# Editing a minibinder against citrate lyase acyl carrier protein

The target was the citrate lyase acyl carrier protein of Oenococcus oeni.

Target sequence: MEIKKTALAGTTESSDIQITLSKGNDGIDVDLTSDVKKQFGDQIVKVITDTLNKFQITNAKVRAVDKGALDCVIKARTITAASRALNQEDQINWEVL

Starting binder sequence: MSKKEIKREIRVNKRILKHLKAGNEAVLIIISDPGIFPEYADAGNNIEKAIELVEKRIKKLEARL

In silico complex, binder last:
Amino acid sequence: MEIKKTALAGTTESSDIQITLSKGNDGIDVDLTSDVKKQFGDQIVKVITDTLNKFQITNAKVRAVDKGALDCVIKARTITAASRALNQEDQINWEVL
Amino acid sequence: MSKKEIKREIRVNKRILKHLKAGNEAVLIIISDPGIFPEYADAGNNIEKAIELVEKRIKKLEARL
Repeated sequence: MEIKKTALAGTTESSDIQITLSKGNDGIDVDLTSDVKKQFGDQIVKVITDTLNKFQITNAKVRAVDKGALDCVIKARTITAASRALNQEDQINWEVL
Repeated sequence: MSKKEIKREIRVNKRILKHLKAGNEAVLIIISDPGIFPEYADAGNNIEKAIELVEKRIKKLEARL
């Protein structure tokens, strides 16, 4: 599936992650900002990428600003951003959970 | 709302309810976003309250058929 518009979900508040999705042309490219990037950056990227793959999104630019989000928060924000980017916010695909 | 739309809303909310009863916290976070589901924002971080609100919504929708 192809991203149709740039979309954002989440905040830069403590324990949250702000995810911005935009069009990409060479796979899923995650630009992560996180104070725990060295320790947990690969895990954060994996949750984002696995979630986008379930939407069958194969090309995207992702800007992620993590402020200590748990995996369930990361997944929730990625689902919301993807649903908005696909113009599907009225029909969230709960199958991707 | 048409009866077709009411039936669709019931199906969607029953799926949400199934995920909440399975303990899916990502679903709780999504439905607690008032920008997505203003009717469930009062649940906050309380999965048991979210289940209660979704069950009440389903019953209200079923009563309109």

Nothing here was measured at the bench: all structures and outcomes are computed predictions.

## Candidate 1: H19->G + E25->P + S32->E

H19->G + E25->P + S32->E left predicted affinity about where it started. The edits put glycine in the binder's first helix, and proline and glutamate in its second. Glycine and proline often weaken helices, but neither this candidate nor the starting design could be placed reliably on the target, so there were no contacts to compare.

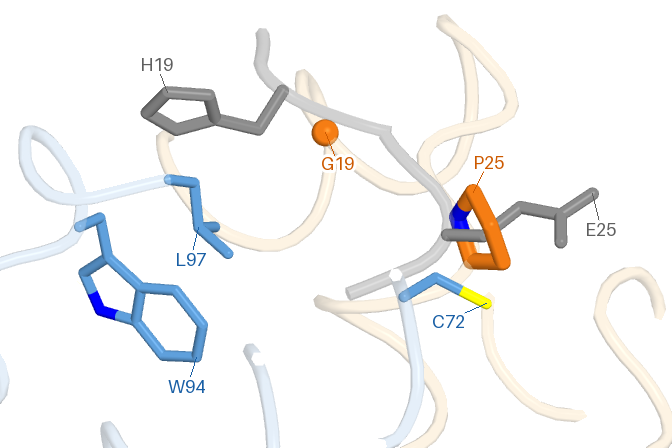
Binder edits E25->P and H19->G, with old side chains in gray, new ones in orange, and target residues C72, W94 and L97 in blue. These views use one predicted model apiece and draw its polar contacts as dashes; the text counts only contacts that most of the models share.

## Candidate 2: A26->E + I36->Q

With A26->E + I36->Q, the binder came out behind the starting design in the prediction. Its second helix gained a negative charge, and a hydrophobic residue in the following loop became polar. The binding mode remained uncertain, leaving the decline unexplained.

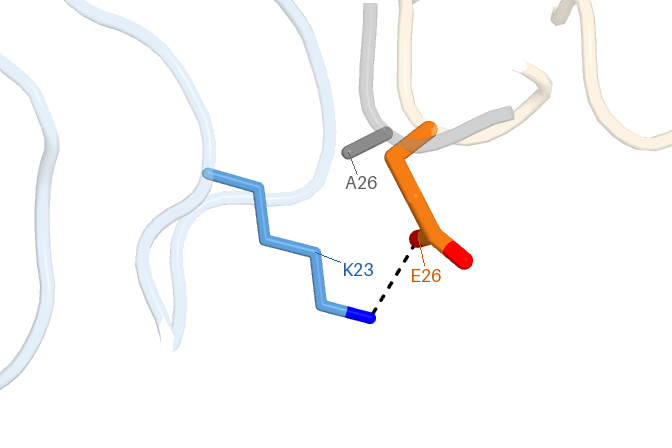
A26->E near target K23, with the old binder superimposed on the new pose.

## Candidate 3: I29->D + I30->L + I31->W

Predicted affinity was lower for I29->D + I30->L + I31->W than for the starting design. Three consecutive isoleucines in the second helix became an acid, a differently branched hydrophobe and a bulky aromatic. That may have spoiled a hydrophobic patch, although there was no trustworthy complex to check.

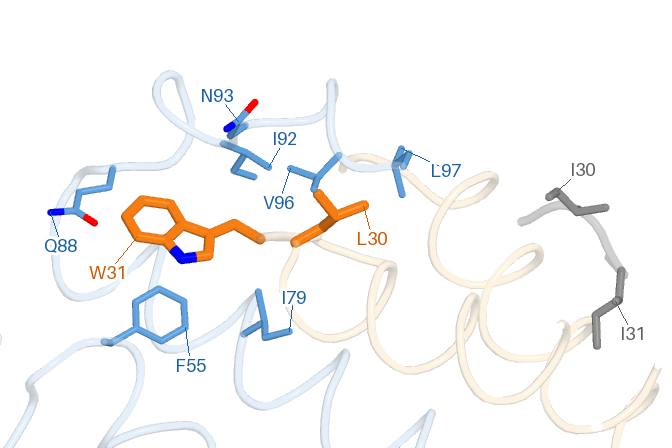
I30->L and I31->W with target F55, I79, Q88, I92, N93, V96 and L97, the old binder overlaid on the new pose.

## Candidate 4: I16->V + I29->V

I16->V + I29->V came out roughly level with the starting design in the prediction. Each edit removed one carbon from a helical side chain while keeping it branched and hydrophobic. This mild trimming did not settle where the binder sat.

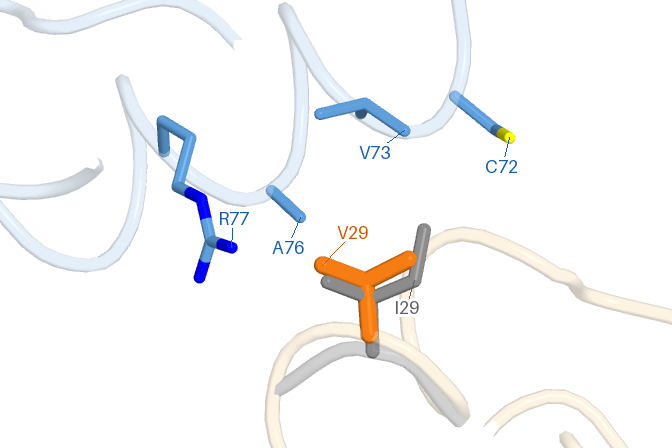
I29->V beside target C72, V73, A76 and R77.

## Candidate 5: H19->G + A26->E + V27->A

The combination H19->G + A26->E + V27->A lowered predicted affinity, so the starting design stayed in place. Two helical side chains shrank and a third became acidic. With the placement still unresolved, the loss could not be traced to any one of them.

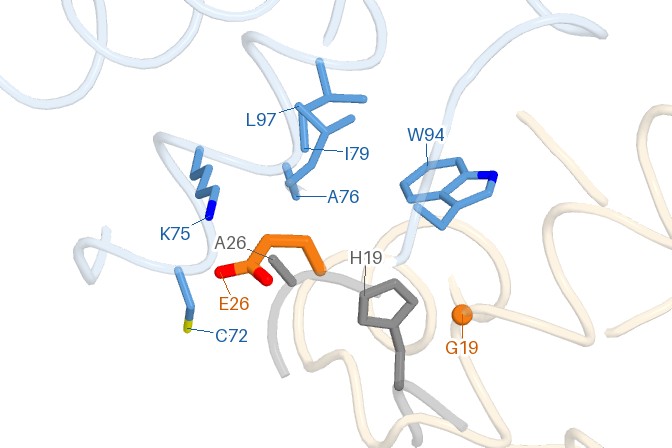
A26->E and H19->G with target C72, K75, A76, I79, W94 and L97.

## Candidate 6: A26->E + F37->Y

A26->E + F37->Y came out ahead in the prediction and became the best design so far. The binder now had a well-defined position. Its E26 lay against target C72, K75 and A76 and formed a salt bridge with K75, while its loop residue Y37 rested on target W94.

Both contacts made chemical sense, with an acid meeting a lysine and one aromatic ring meeting another. A26->E had already appeared in two losing candidates, which suggested that the tyrosine or the pairing mattered, but neither edit was tested alone. Both were carried forward.

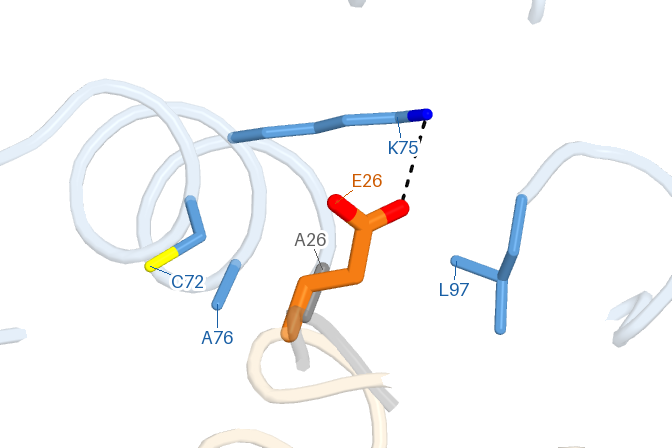
A26->E alongside target C72, K75, A76 and L97.

## Candidate 7: E9->L + E25->K + I36->Q

E9->L + E25->K + I36->Q fell far behind the best design so far in the prediction, and the binder no longer docked convincingly. Beforehand, binder E9 had made no consistent contact, E25 had touched target C72, and I36 had nestled against target T80, E89 and I92. Disturbing those contacts may have been too much for this version of the binder, but the three effects could not be separated.

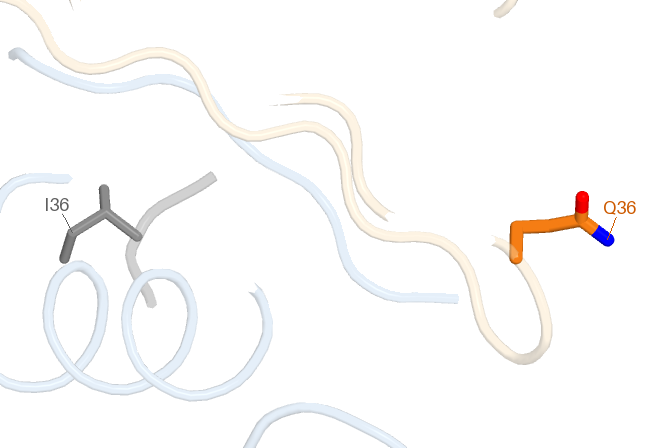
I36->Q, with the old binder superimposed on the new pose and no target residue near enough to draw.

## Candidate 8: I16->A + E25->P + I29->E

Predicted affinity was much lower after I16->A + E25->P + I29->E, and the binding mode became uncertain. Binder I16 had leaned on target W94, E25 on C72, and I29 on C72, V73 and A76. A charge facing that nonpolar patch was a plausible cause, though the shortened side chain at 16 and the helical proline could also have contributed.

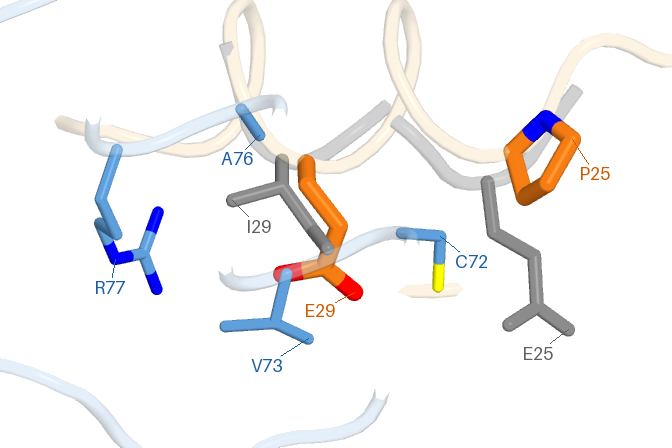
I29->E and E25->P near target C72, V73, A76 and R77.

## Candidate 9: I16->A + E26->P + N46->P

I16->A + E26->P + N46->P gave sharply lower predicted affinity and no dependable complex. Alanine offered less surface for target W94 than binder I16 had. Proline at 26 could not reproduce the salt bridge to target K75 and may have distorted the second helix. Binder N46 had made no lasting target contact, so any harm there was probably through loop shape.

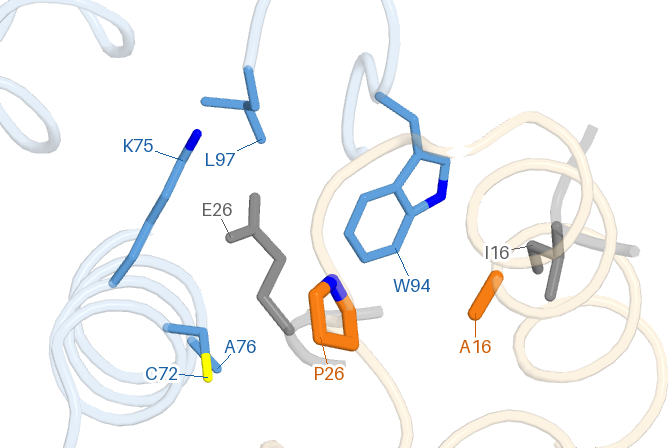
E26->P and I16->A with target C72, K75, A76, W94 and L97.

## Candidate 10: V27->A + E62->K

V27->A + E62->K made little difference to predicted affinity and was not kept. Binder V27 had reached target W94 and L97, whereas alanine reached only W94. Position 62, in the third helix, had no regular target partner either way.

Elsewhere, binder R15 and H19 picked up packing against target W94 as V12 lost it. Binder E26 took over from I30 against target L97 but gave up its salt bridge with K75. These exchanges may have roughly cancelled.

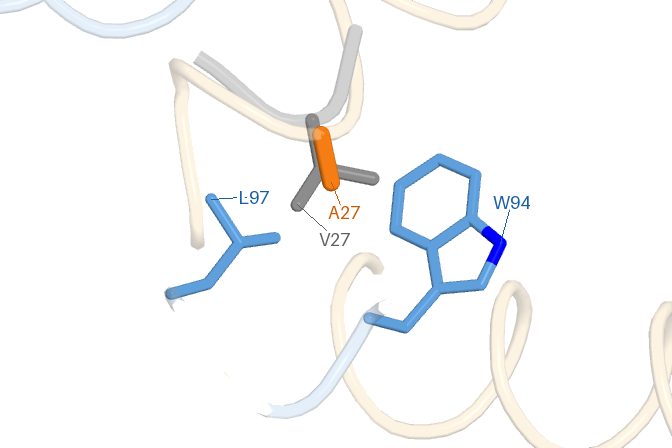
V27->A next to target W94 and L97.

## Candidate 11: I36->Q + A63->S

The prediction for I36->Q + A63->S was essentially a tie, leaving the best design so far unchanged. Binder position 36 traded packing against target T80, E89 and I92 for hydrogen bonds to R84 and the E89 backbone. Position 63 stayed out of the interface.

Binder R8 gained a salt bridge to target D90, R15 met W94, and Y37 met I92. In return, binder V12 left target W94, I30 left L97, and E26 lost its salt bridge. Glutamine was evidently tolerated at 36, so it was unlikely to explain candidate 7 by itself.

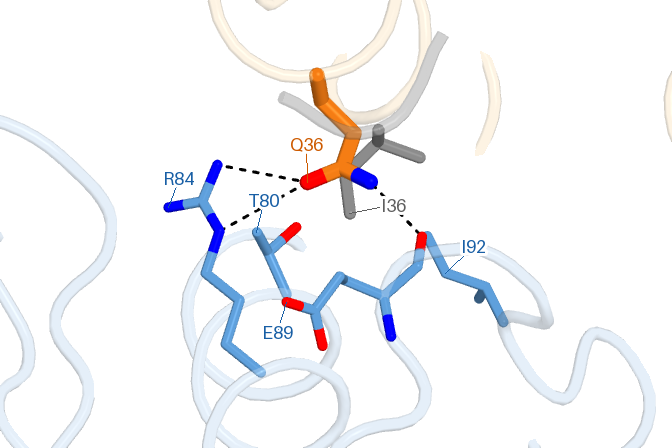
I36->Q among target T80, R84, E89 and I92.

## Candidate 12: V27->A + I36->Q + N46->D

Predicted affinity was higher with V27->A + I36->Q + N46->D, and all three edits entered the best design so far. Binder Q36 hydrogen-bonded to target R84 and the D90 backbone while staying against I92. Glutamine can both donate and accept hydrogen bonds, which suited this polar spot. Binder A27 only grazed target W94 and L97, and D46, like the asparagine before it, had no persistent contact.

Binder I30 and Y37 also gained contact with target I92, and R15 replaced V12 against W94. The binder's E26 salt bridge and its I30 contact with target L97 were lost. Since V27->A and I36->Q had each appeared in a tie, the gain may have come from combining them or from an indirect effect of N46->D.

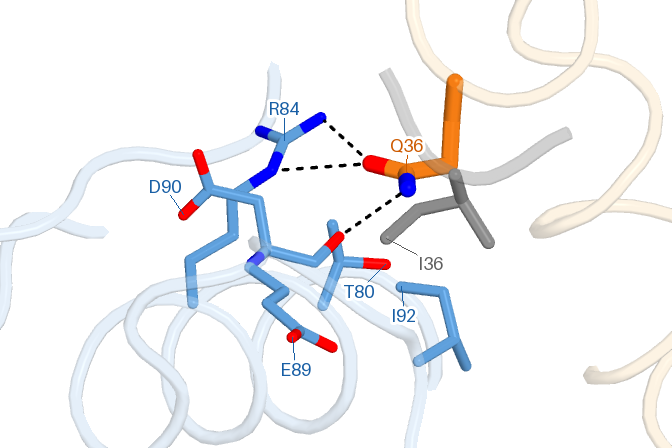
I36->Q with target T80, R84, E89, D90 and I92.

## Candidate 13: I29->D + I30->E

I29->D + I30->E came out far behind in the prediction, with no reliable placement. Binder I29 had covered target C72, V73 and A76, and I30 had fitted against A76, I79, I92 and W94. Burying two carboxylates on such a nonpolar surface would strip them of water without supplying charged partners, which probably explained the loss.

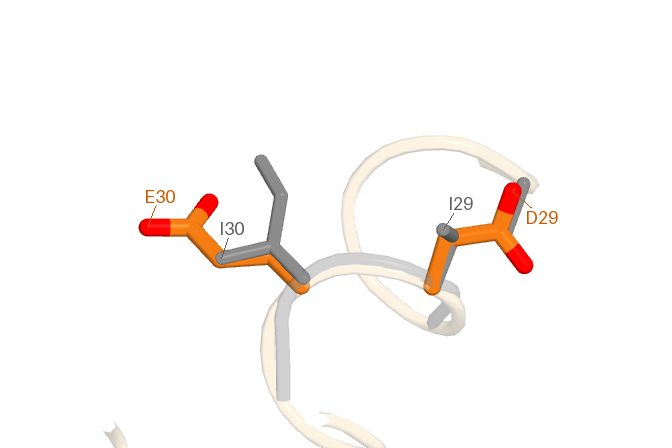
I30->E and I29->D, with the old binder overlaid on the new pose and no target residue within drawing range.

## Candidate 14: I30->F + I31->Y

For I30->F + I31->Y, predicted affinity was far lower and the docking became ambiguous. Both binder isoleucines had contacted target W94, with I30 also meeting A76, I79 and I92. The replacements were still largely hydrophobic, so the likelier problem was shape: one or both rigid rings may have been too large to fit.

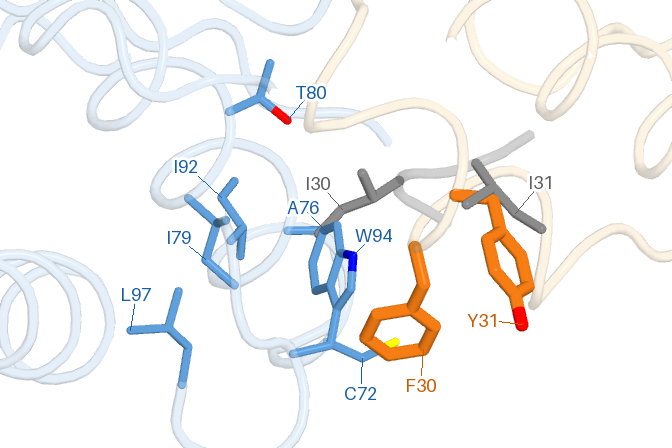
I30->F and I31->Y with target C72, A76, I79, T80, I92, W94 and L97.

## Candidate 15: I16->L + I30->V + Q36->F

I16->L + I30->V + Q36->F trailed the best design so far in the prediction, though it kept a defined pose. Binder L16 preserved the contact with target W94, while V30 kept A76, I79 and W94 but fell short of I92. Binder F36 spread over target T80, S83, E89 and I92 at the cost of glutamine's hydrogen bonds.

New contacts joined binder N24 to target L97, D33 to R77 and the P34 backbone to R84, while binder E25 left target C72. These gains apparently did not make up for the losses.

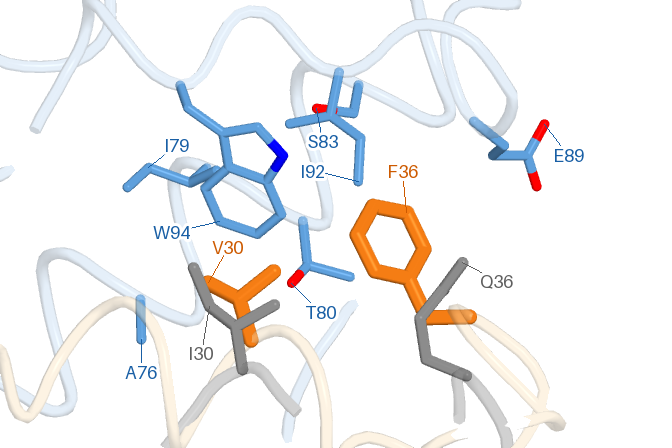
I30->V and Q36->F with target A76, I79, T80, S83, E89, I92 and W94.

## Candidate 16: H19->K + E25->P + Q36->A

A large drop in predicted affinity followed H19->K + E25->P + Q36->A, and the binder lost its clear position. Binder H19 had hydrogen-bonded to the target's W94 backbone and touched L97, and E25 had touched C72. Lysine may have matched the histidine's geometry poorly, proline may have strained the helix, and alanine could not make the side-chain hydrogen bonds of binder Q36. No single edit could be blamed.

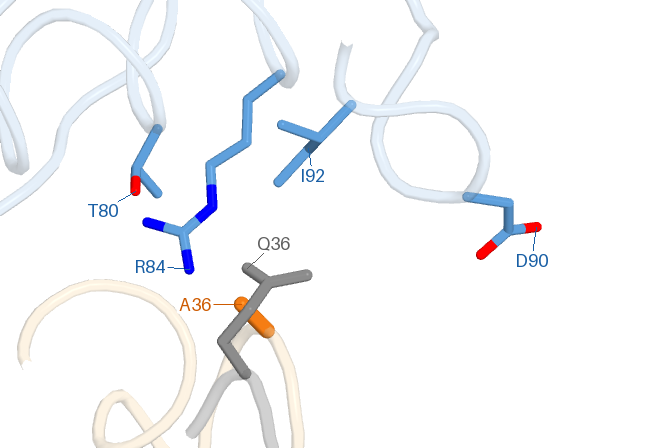
Q36->A near target T80, R84, D90 and I92.

## Candidate 17: E9->L + E25->K

E9->L + E25->K came out far ahead in the prediction, and both edits were kept. The contacts at these positions did not explain it: binder position 9 had no stable target partner before or after, and K25 lay against target C72 as E25 had. Removing two acids and adding a base may have improved charge balance or the binder's own fold.

Both edits had also been in candidate 7, which differed from this sequence only in lacking V27->A and N46->D. Their effect therefore seemed to depend strongly on the rest of the binder.

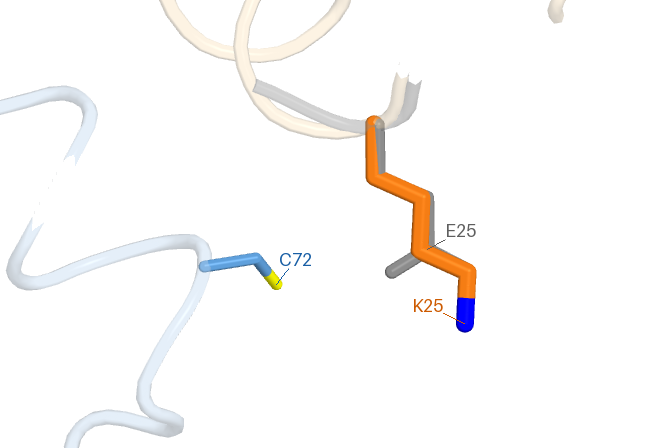
E25->K beside target C72.

## The overall best design and what the target wants

Candidate 17 was the overall best, with far higher predicted affinity than the start. It carried E9->L + E25->K + A26->E + V27->A + I36->Q + F37->Y + N46->D.

Final binder sequence: MSKKEIKRLIRVNKRILKHLKAGNKEALIIISDPGQYPEYADAGNDIEKAIELVEKRIKKLEARL

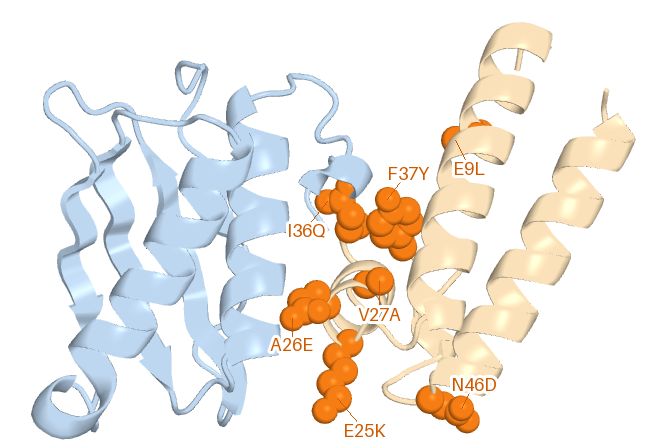
The whole final complex, with the target in pale blue, the binder in pale orange, and side chains that differ from the start as orange spheres.

The predictions favored a nonpolar core, with binder isoleucines 29 and 30 covering target C72, V73, A76, I79, I92 and W94. Target W94 was the hub, also surrounded by binder R15, I16, I31 and a hydrogen-bonding Y37, while H19 bonded to its backbone and touched target L97.

Around that core they favored polar side chains. Binder Q36 hydrogen-bonded to target R84 and the D90 backbone, and binder D33 and R15 formed salt bridges with target R84 and E95, respectively. The long side chains of binder K25 and E26 rested against target C72, with E26 also against K75.

The predictions argued against acids at binder positions 29 and 30, bulky aromatics at 30 and 31, alanine at 16 or 36, and proline at 25 or 26. All of these were tested alongside other edits, so each is a caution and may not hold in another background.